# Substitutions in an antibody Fv against a DUF86 domain-containing protein

The target is a DUF86 domain-containing protein from Pseudomonadota.

Target sequence: MERDPRSFLWDARTSADAILRYTAGKTEAAYLADDMLRAAVERHFEIIGEALNRLAKTAPDIAARIPELARAVAFRNLLIHGYATVDDPTVWRTTQEDVPGLRAIVAALLAELGDMPGPQTA

Starting Fv, numbered sequentially along each chain: VH: EVQLVQSGAEVKKPGESLKISCKGSGYNFALYAIAWVRQMPGKGLEWMGMIMPLLSLIRYSPSFQGQVTISADKSITTAYLQWSSLKASDTAMYYCAREHEIEGREKWYWGQGTLVTVSS VL: DIVMTQTPLSSPVTLGQPASISCRSSQSLLNSGGNNKLSWLQQRPGQPPRLLIYKASNRASGVPDRFSGSGAGTDFTLKISRVEAEDVGVYYCMQTLQLPRTFGGGTKVEIK

Computed backbone of the complex, before any changes:
Amino acid sequence: MERDPRSFLWDARTSADAILRYTAGKTEAAYLADDMLRAAVERHFEIIGEALNRLAKTAPDIAARIPELARAVAFRNLLIHGYATVDDPTVWRTTQEDVPGLRAIVAALLAELGDMPGPQTA
Amino acid sequence: EVQLVQSGAEVKKPGESLKISCKGSGYNFALYAIAWVRQMPGKGLEWMGMIMPLLSLIRYSPSFQGQVTISADKSITTAYLQWSSLKASDTAMYYCAREHEIEGREKWYWGQGTLVTVSS
Amino acid sequence: DIVMTQTPLSSPVTLGQPASISCRSSQSLLNSGGNNKLSWLQQRPGQPPRLLIYKASNRASGVPDRFSGSGAGTDFTLKISRVEAEDVGVYYCMQTLQLPRTFGGGTKVEIK
């Protein structure tokens, strides 16, 4: 089992990247008409929310530096209970308006945690 | 522990307004949907709608759209169900409920119910 | 809306004997993850509902093993292997596949 907070950040970034790739060049109308695209995007939001929820439990100081964390977790909770099919336009809007910022924050935290000098510099 | 505590029983006349409440505790209130469920006397359960407080997302059953207002106040962890003009047919028990999933295991938490009686 | 049809409406049972409740949905409750999104609720007299079974066949925490759920797609069954006095109440099926959530009409289990 993954216990390193960097693994949860990596999972969140990886799924955010997938969402951005899948929606690149698409319109809202194309998204709403494509069942497979909607299912794939929703699955990645579930992964993001779960990863960030586990981050908040295991490394709360790091999690506190992600302003969008509570919203991402709430969104996952909507999706796993089958609420998303009544609000597909909101899922689309989230891919365009919120995911880029979340991805950027998570990536910056990963770079900080992986780039910090370790004991070997002595 | 998770608890949902509802406001007390109400006796009203037709045409009056009413707002009943459901206070959540023991969890992060804003992250989970709260649903309202009606049970008319001697009848079954009817899902009325829900609110996800953090996302300001409200959904109504088609049968209740325009008949009630669902809202929440995150600062006091409280959800509301509201009528602008009560009818005798609104006489029922009203439950708030929250569904939850941990690692594939589902749970439902229910309030104790608020009995609303509307009569001349 | 998904229509849930529940039978029988009333199930008087001799103490210690089995009870069986049927629920049929107007469309499949199977989701993309392979789960049948069907729950069973128990409502004892004067109490709020209580979750008994979720995902068609999984017992909720604290539910005795005399309760079992089965079925898939559109047809589901709740069984009580040996009815006890505390099992008196109304049982509802509920679909959790989509909004609005919808319920069966209820089955009253009572001791005769």

All structures and binding effects described here are inferred by computation, not measured.

Mutant 1. Heavy Met50Glu replaces a CDR-H2 methionine that rests against target Tyr83. The substitution is expected to hurt, so the starting design remains the reference. The mutant cannot be placed on the target with confidence, but a charged group is probably a poor replacement for a nonpolar contact with the ring.

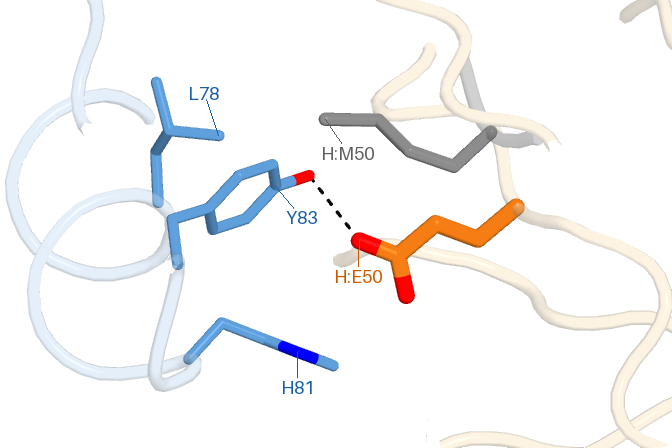
Heavy Met50Glu near target Leu78, His81 and Tyr83, with the old side chain gray, the new one orange and target residues blue. These views use one predicted model apiece and draw its polar contacts as dashes; some don't hold up in repeat predictions, and the text doesn't count them.

Mutant 2. Heavy Leu31Thr/Leu54Glu changes two leucines. In CDR-H1, Leu31 touches target Ala70 and makes a backbone hydrogen bond to Asn77; in CDR-H2, Leu54 lies against target Ala70, Arg71 and Ala74. The predicted effect is positive, and this mutant becomes the reference. These contacts all persist, while heavy Thr31 adds target Val73 and Ala74, heavy Tyr32 hydrogen-bonds to target Asn53, and heavy Met52 reaches target Tyr83. Threonine may fit the helix better, and glutamate may suit the nearby arginine, but their contributions cannot be separated.

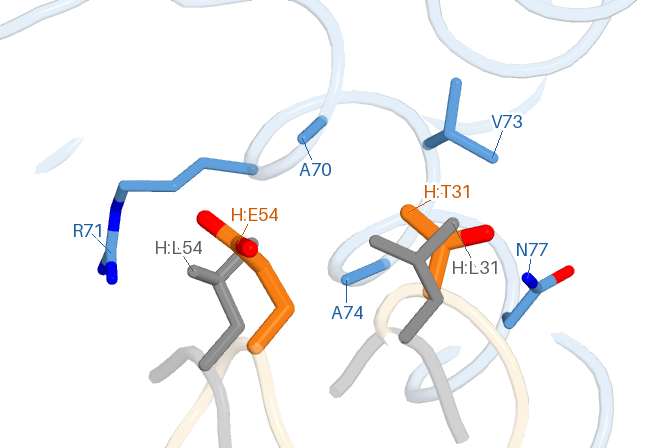
Heavy Leu31Thr/Leu54Glu with target Ala70, Arg71, Val73, Ala74 and Asn77.

Mutant 3. Heavy Glu54Tyr puts an aromatic ring where glutamate meets target Ala70, Arg71 and Ala74. This is expected to hurt and is not kept. The tyrosine misses Ala74, and heavy Glu99 loses its hydrogen bond to target Tyr83. Added bulk and the loss of negative charge near Arg71 are both plausible causes.

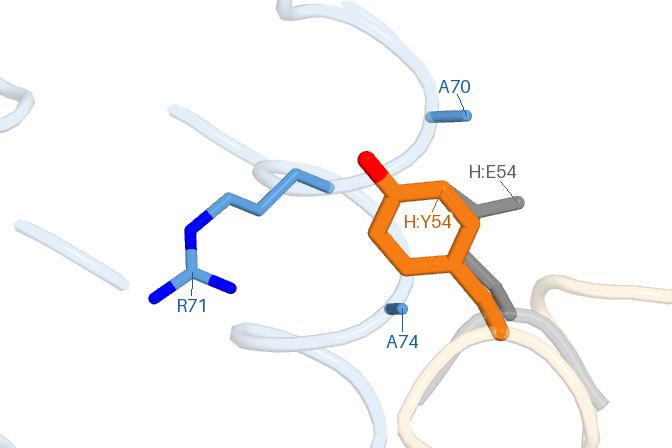
Heavy Glu54Tyr with target Ala70, Arg71 and Ala74.

Mutant 4. Heavy Glu54Lys reverses the charge facing the same three target residues. Its predicted effect is strongly negative, and the reference keeps glutamate. No reliable bound structure emerges, though repulsion from target Arg71 would explain why lysine fares worse than neutral tyrosine.

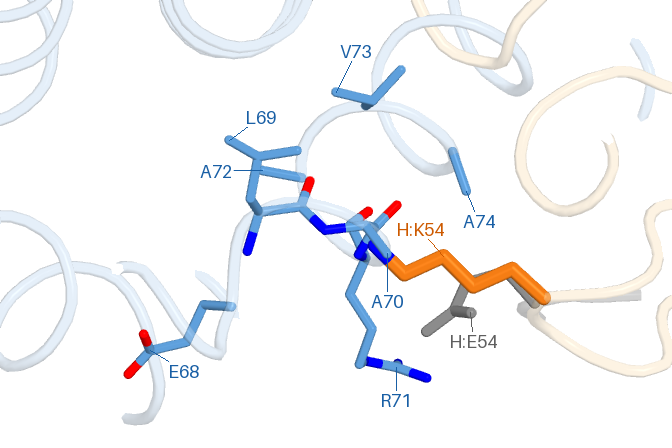
Heavy Glu54Lys overlaid on the reference pose, beside target Glu68 through Ala74.

Mutant 5. Heavy Glu54Asp/Leu55Phe/Glu101Tyr shortens the acid beside target Arg71 and enlarges a leucine touching target Ala74 and Leu78. It also replaces a CDR-H3 glutamate that contacts target Ile80 and makes a backbone hydrogen bond to Arg76. The combination is expected to hurt badly and is dropped. Its placement is too uncertain to assign contacts. The two rings may crowd the interface, and aspartate cannot be judged on its own.

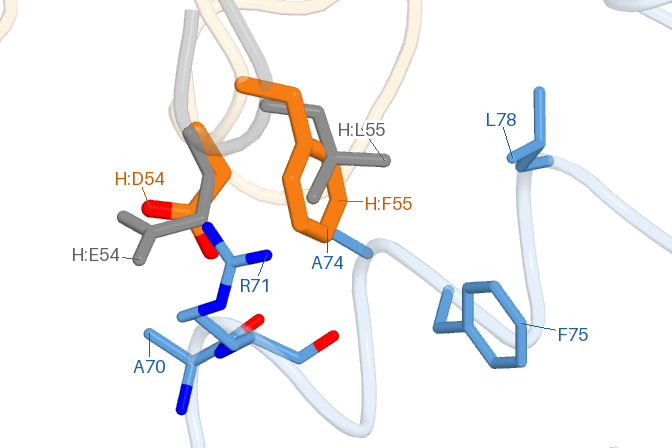
Heavy Glu54Asp/Leu55Phe overlaid on the reference pose, with target Ala70, Arg71, Ala74, Phe75 and Leu78.

Mutant 6. Heavy His100Asp alters a CDR-H3 residue that only grazes target His81. The substitution is expected to help and enters the reference. The aspartate forms a salt bridge with target Arg76, which apparently outweighs a lost contact between heavy Glu101 and target Ile80.

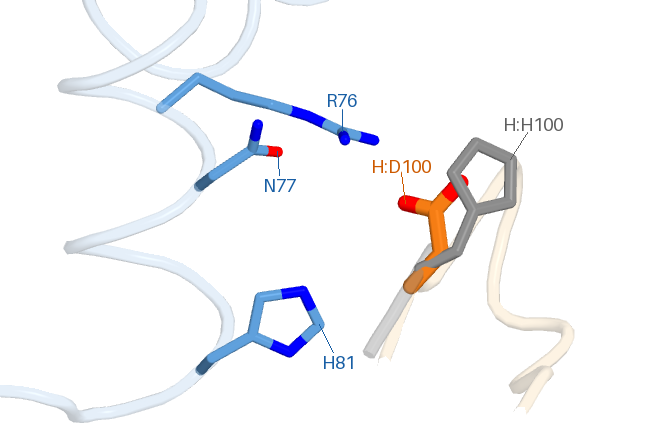
Heavy His100Asp with target Arg76, Asn77 and His81.

Mutant 7. Light Gly33Arg adds a long side chain at a CDR-L1 position with no consistent target contact. With a positive predicted effect, it is carried forward. The arginine makes a salt bridge to target Glu46, which seems worth the cost of approaching the like-charged target Arg43.

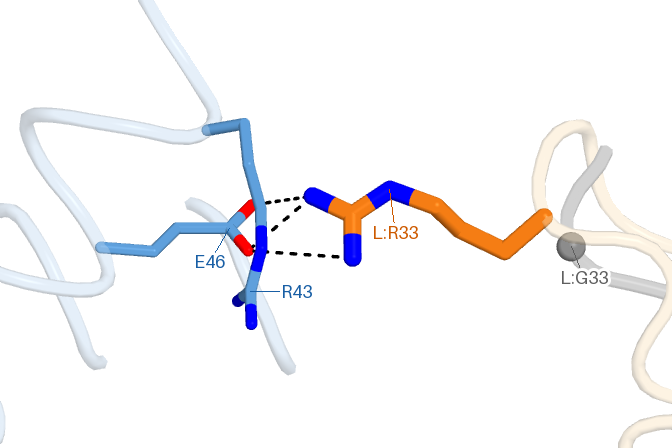
Light Gly33Arg with target Arg43 and Glu46.

Mutant 8. Heavy Thr31Val/Met52Thr/Glu99Thr spans all three heavy CDRs. Thr31 sits on target Ala70, Val73 and Ala74; Met52 touches target Ala74, Asn77, Leu78 and Tyr83; and Glu99 hydrogen-bonds to target His81 and Tyr83. The predicted effect is strongly negative, leaving the reference unchanged. Valine preserves the contacts at its position, but both new threonines scarcely reach the target. Heavy Ala33 loses target Tyr83 and heavy Asp100 loses its salt bridge, although heavy Leu55 and Leu57 gain some packing. Shortening heavy residues 52 and 99 is the likeliest cause, though neither change is isolated.

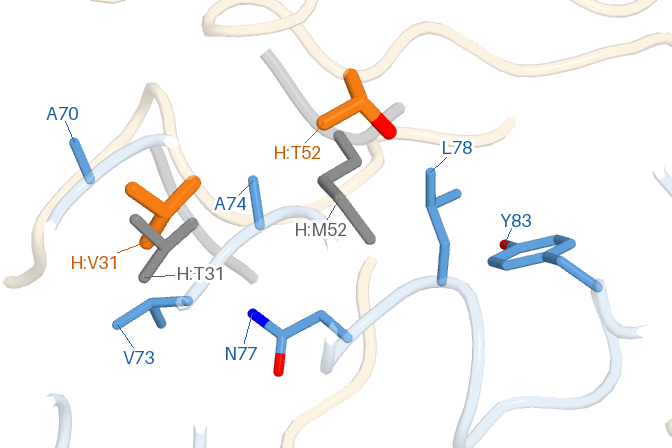
Heavy Thr31Val/Met52Thr with target Ala70, Val73, Ala74, Asn77, Leu78 and Tyr83.

Mutant 9. Heavy Met52Leu/Glu103Ala replaces the same methionine, along with a CDR-H3 glutamate that forms a salt bridge with target Arg54 but lies close to target Glu50. The pair is expected to help, and both substitutions join the reference. Heavy Leu52 retains target Ala74 and Tyr83 while giving up Asn77 and Leu78, and heavy Leu57 now meets Tyr83. Heavy Ala103 keeps a backbone hydrogen bond to Glu50 and sheds both charge interactions. Relief of repulsion may outweigh the lost salt bridge, or the benefit may come from repacking around Tyr83.

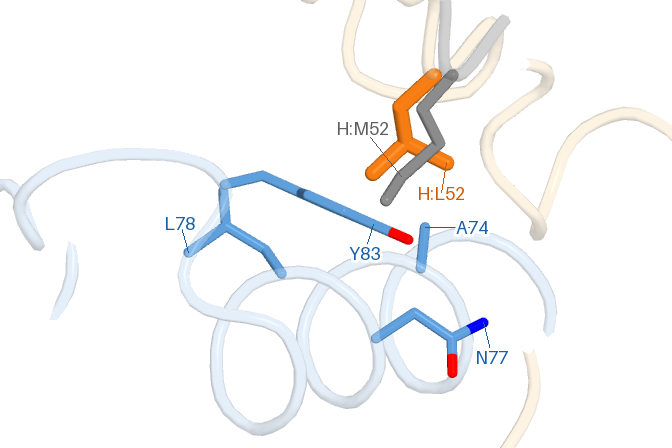
Heavy Met52Leu with target Ala74, Asn77, Leu78 and Tyr83.

Mutant 10. Heavy Met50Gln/light Leu99Phe changes two residues, in CDR-H2 and CDR-L3, that both lie against target Tyr83. Together they are expected to hurt considerably, and the reference stands. The phenylalanine contacts target Gly82, Tyr83 and Ala84, whereas the glutamine hardly meets Tyr83. Heavy Leu57 loses target Tyr83 and Ala84, and heavy Glu99 trades its hydrogen bond with Tyr83 for one with target His81. The nonpolar enclosure of Tyr83 appears to loosen.

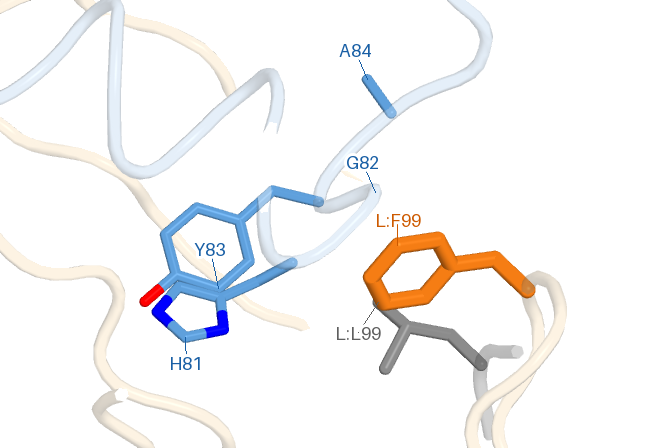
Light Leu99Phe with target His81, Gly82, Tyr83 and Ala84.

Mutant 11. Light Leu99Phe alone replaces the leucine beside target Tyr83. The predicted effect is about neutral, so the reference keeps leucine. The ring only brushes target Gly82 and Tyr83, and heavy Leu57 again loses Tyr83. New hydrogen bonds, from heavy Arg59 to the Tyr83 backbone and from heavy Glu99 to target His81, may compensate. This points to heavy Met50Gln, alone or in combination, as the liability in mutant 10, consistent with the result for glutamate there.

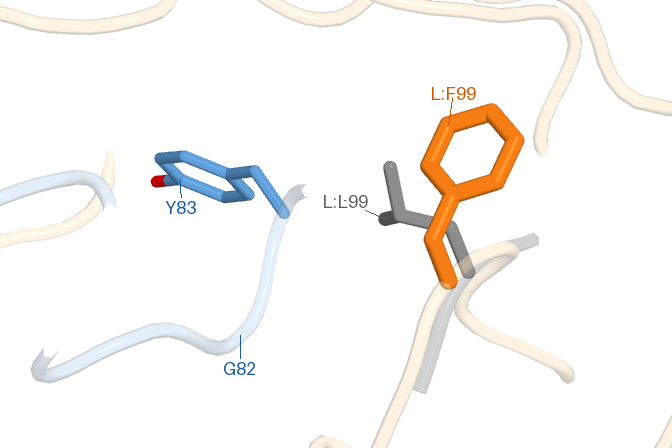
Light Leu99Phe with target Gly82 and Tyr83.

Mutant 12. Heavy Tyr32Trp enlarges a CDR-H1 aromatic that hydrogen-bonds to target Asn53 and leans on Asn77. A large negative effect is predicted, and tyrosine stays. Tryptophan holds the Asn77 contact but loses the bond to Asn53, while heavy Glu99 gains one to target His81. The site probably needs the tyrosine hydroxyl, and it may also accommodate the larger ring poorly.

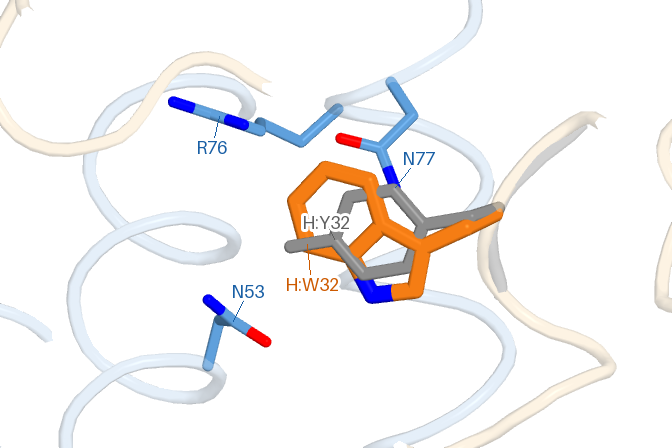
Heavy Tyr32Trp with target Asn53, Arg76 and Asn77.

Mutant 13. Heavy Thr31Val/heavy Ile102Glu/light Leu99Val changes the threonine on target Ala70, Val73 and Ala74, a CDR-H3 isoleucine that skims target Glu50, Asn53 and Arg76, and the leucine on target Tyr83. The set is expected to help and becomes the reference. Both valines keep their predecessors' contacts, heavy Glu102 forms a salt bridge with target Lys57, and heavy Glu99 gains a hydrogen bond to target His81. The new charge pair is a plausible contributor, but no single substitution can be credited.

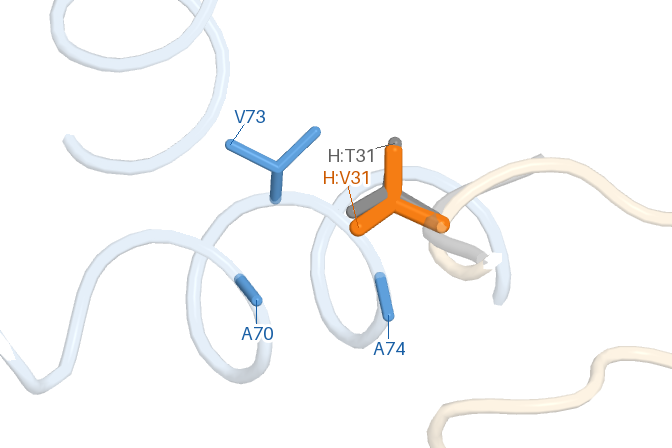
Heavy Thr31Val with target Ala70, Val73 and Ala74.

Mutant 14. Heavy Ala33Lys/Leu55Tyr enlarges a CDR-H1 alanine next to target Tyr83 and the leucine on target Ala74 and Leu78. The predicted effect is strongly negative, and neither is kept. The lysine touches Tyr83 and hydrogen-bonds to target His81, while the new tyrosine adds target Phe75 and a hydrogen bond to the Arg71 backbone. Heavy Tyr32 loses target Asn77, and heavy Glu99 loses its bond to His81. With so much gained, contacts alone do not explain the result; burying a charge or crowding the interface may be responsible.

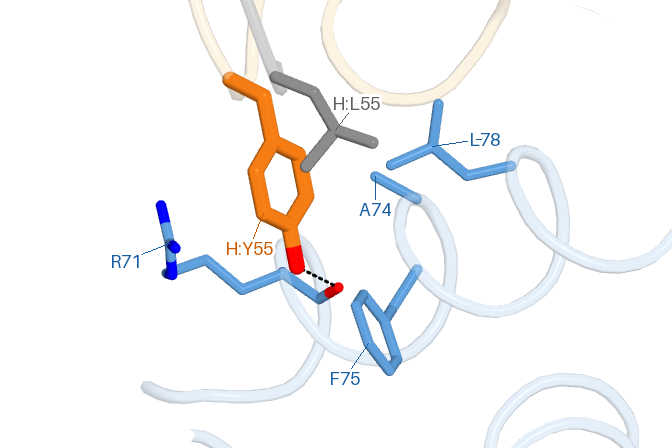
Heavy Leu55Tyr with target Arg71, Ala74, Phe75 and Leu78.

The best design overall is mutant 13, which has a confidently modelled interface and is predicted to bind far better than the start. It carries heavy Leu31Val/Met52Leu/Leu54Glu/His100Asp/Ile102Glu/Glu103Ala and light Gly33Arg/Leu99Val.

Final sequence: VH: EVQLVQSGAEVKKPGESLKISCKGSGYNFAVYAIAWVRQMPGKGLEWMGMILPELSLIRYSPSFQGQVTISADKSITTAYLQWSSLKASDTAMYYCAREDEEAGREKWYWGQGTLVTVSS VL: DIVMTQTPLSSPVTLGQPASISCRSSQSLLNSRGNNKLSWLQQRPGQPPRLLIYKASNRASGVPDRFSGSGAGTDFTLKISRVEAEDVGVYYCMQTLQVPRTFGGGTKVEIK

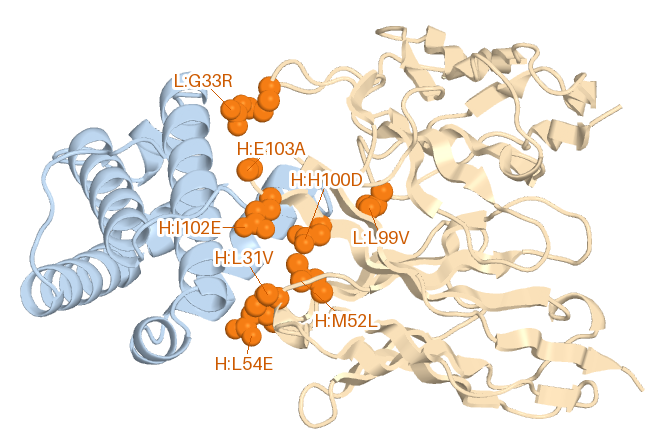
The final complex, with the target pale blue, the Fv pale orange and side chains that differ from the start as orange spheres.

The predictions favor nonpolar side chains around target Tyr83, supplied by heavy Ala33, Met50 and Leu57 and a more tolerant light position 99, with heavy Glu99 reaching target His81. Along the target helix from Ala70 to Leu78, they favor a compact branched residue at heavy 31, leucines at heavy 52 and 55, and glutamate at heavy 54 beside target Arg71. Heavy 32 is best left as tyrosine, which can hydrogen-bond to target Asn53.

The favored designs also match the target's charges, with light Arg33 at target Glu46, heavy Glu102 at target Lys57 and an uncharged heavy 103 near target Glu50. Aspartate is preferred to histidine at heavy 100, although its salt bridge to target Arg76 is not evident in the final model.

The predictions argue against polar replacements for heavy Met50, lysine or tyrosine at heavy 54, and tryptophan at heavy 32. Less certainly, because the substitutions come in groups, they disfavor short side chains at heavy 52 and 99, aromatics at heavy 55 and lysine at heavy 33.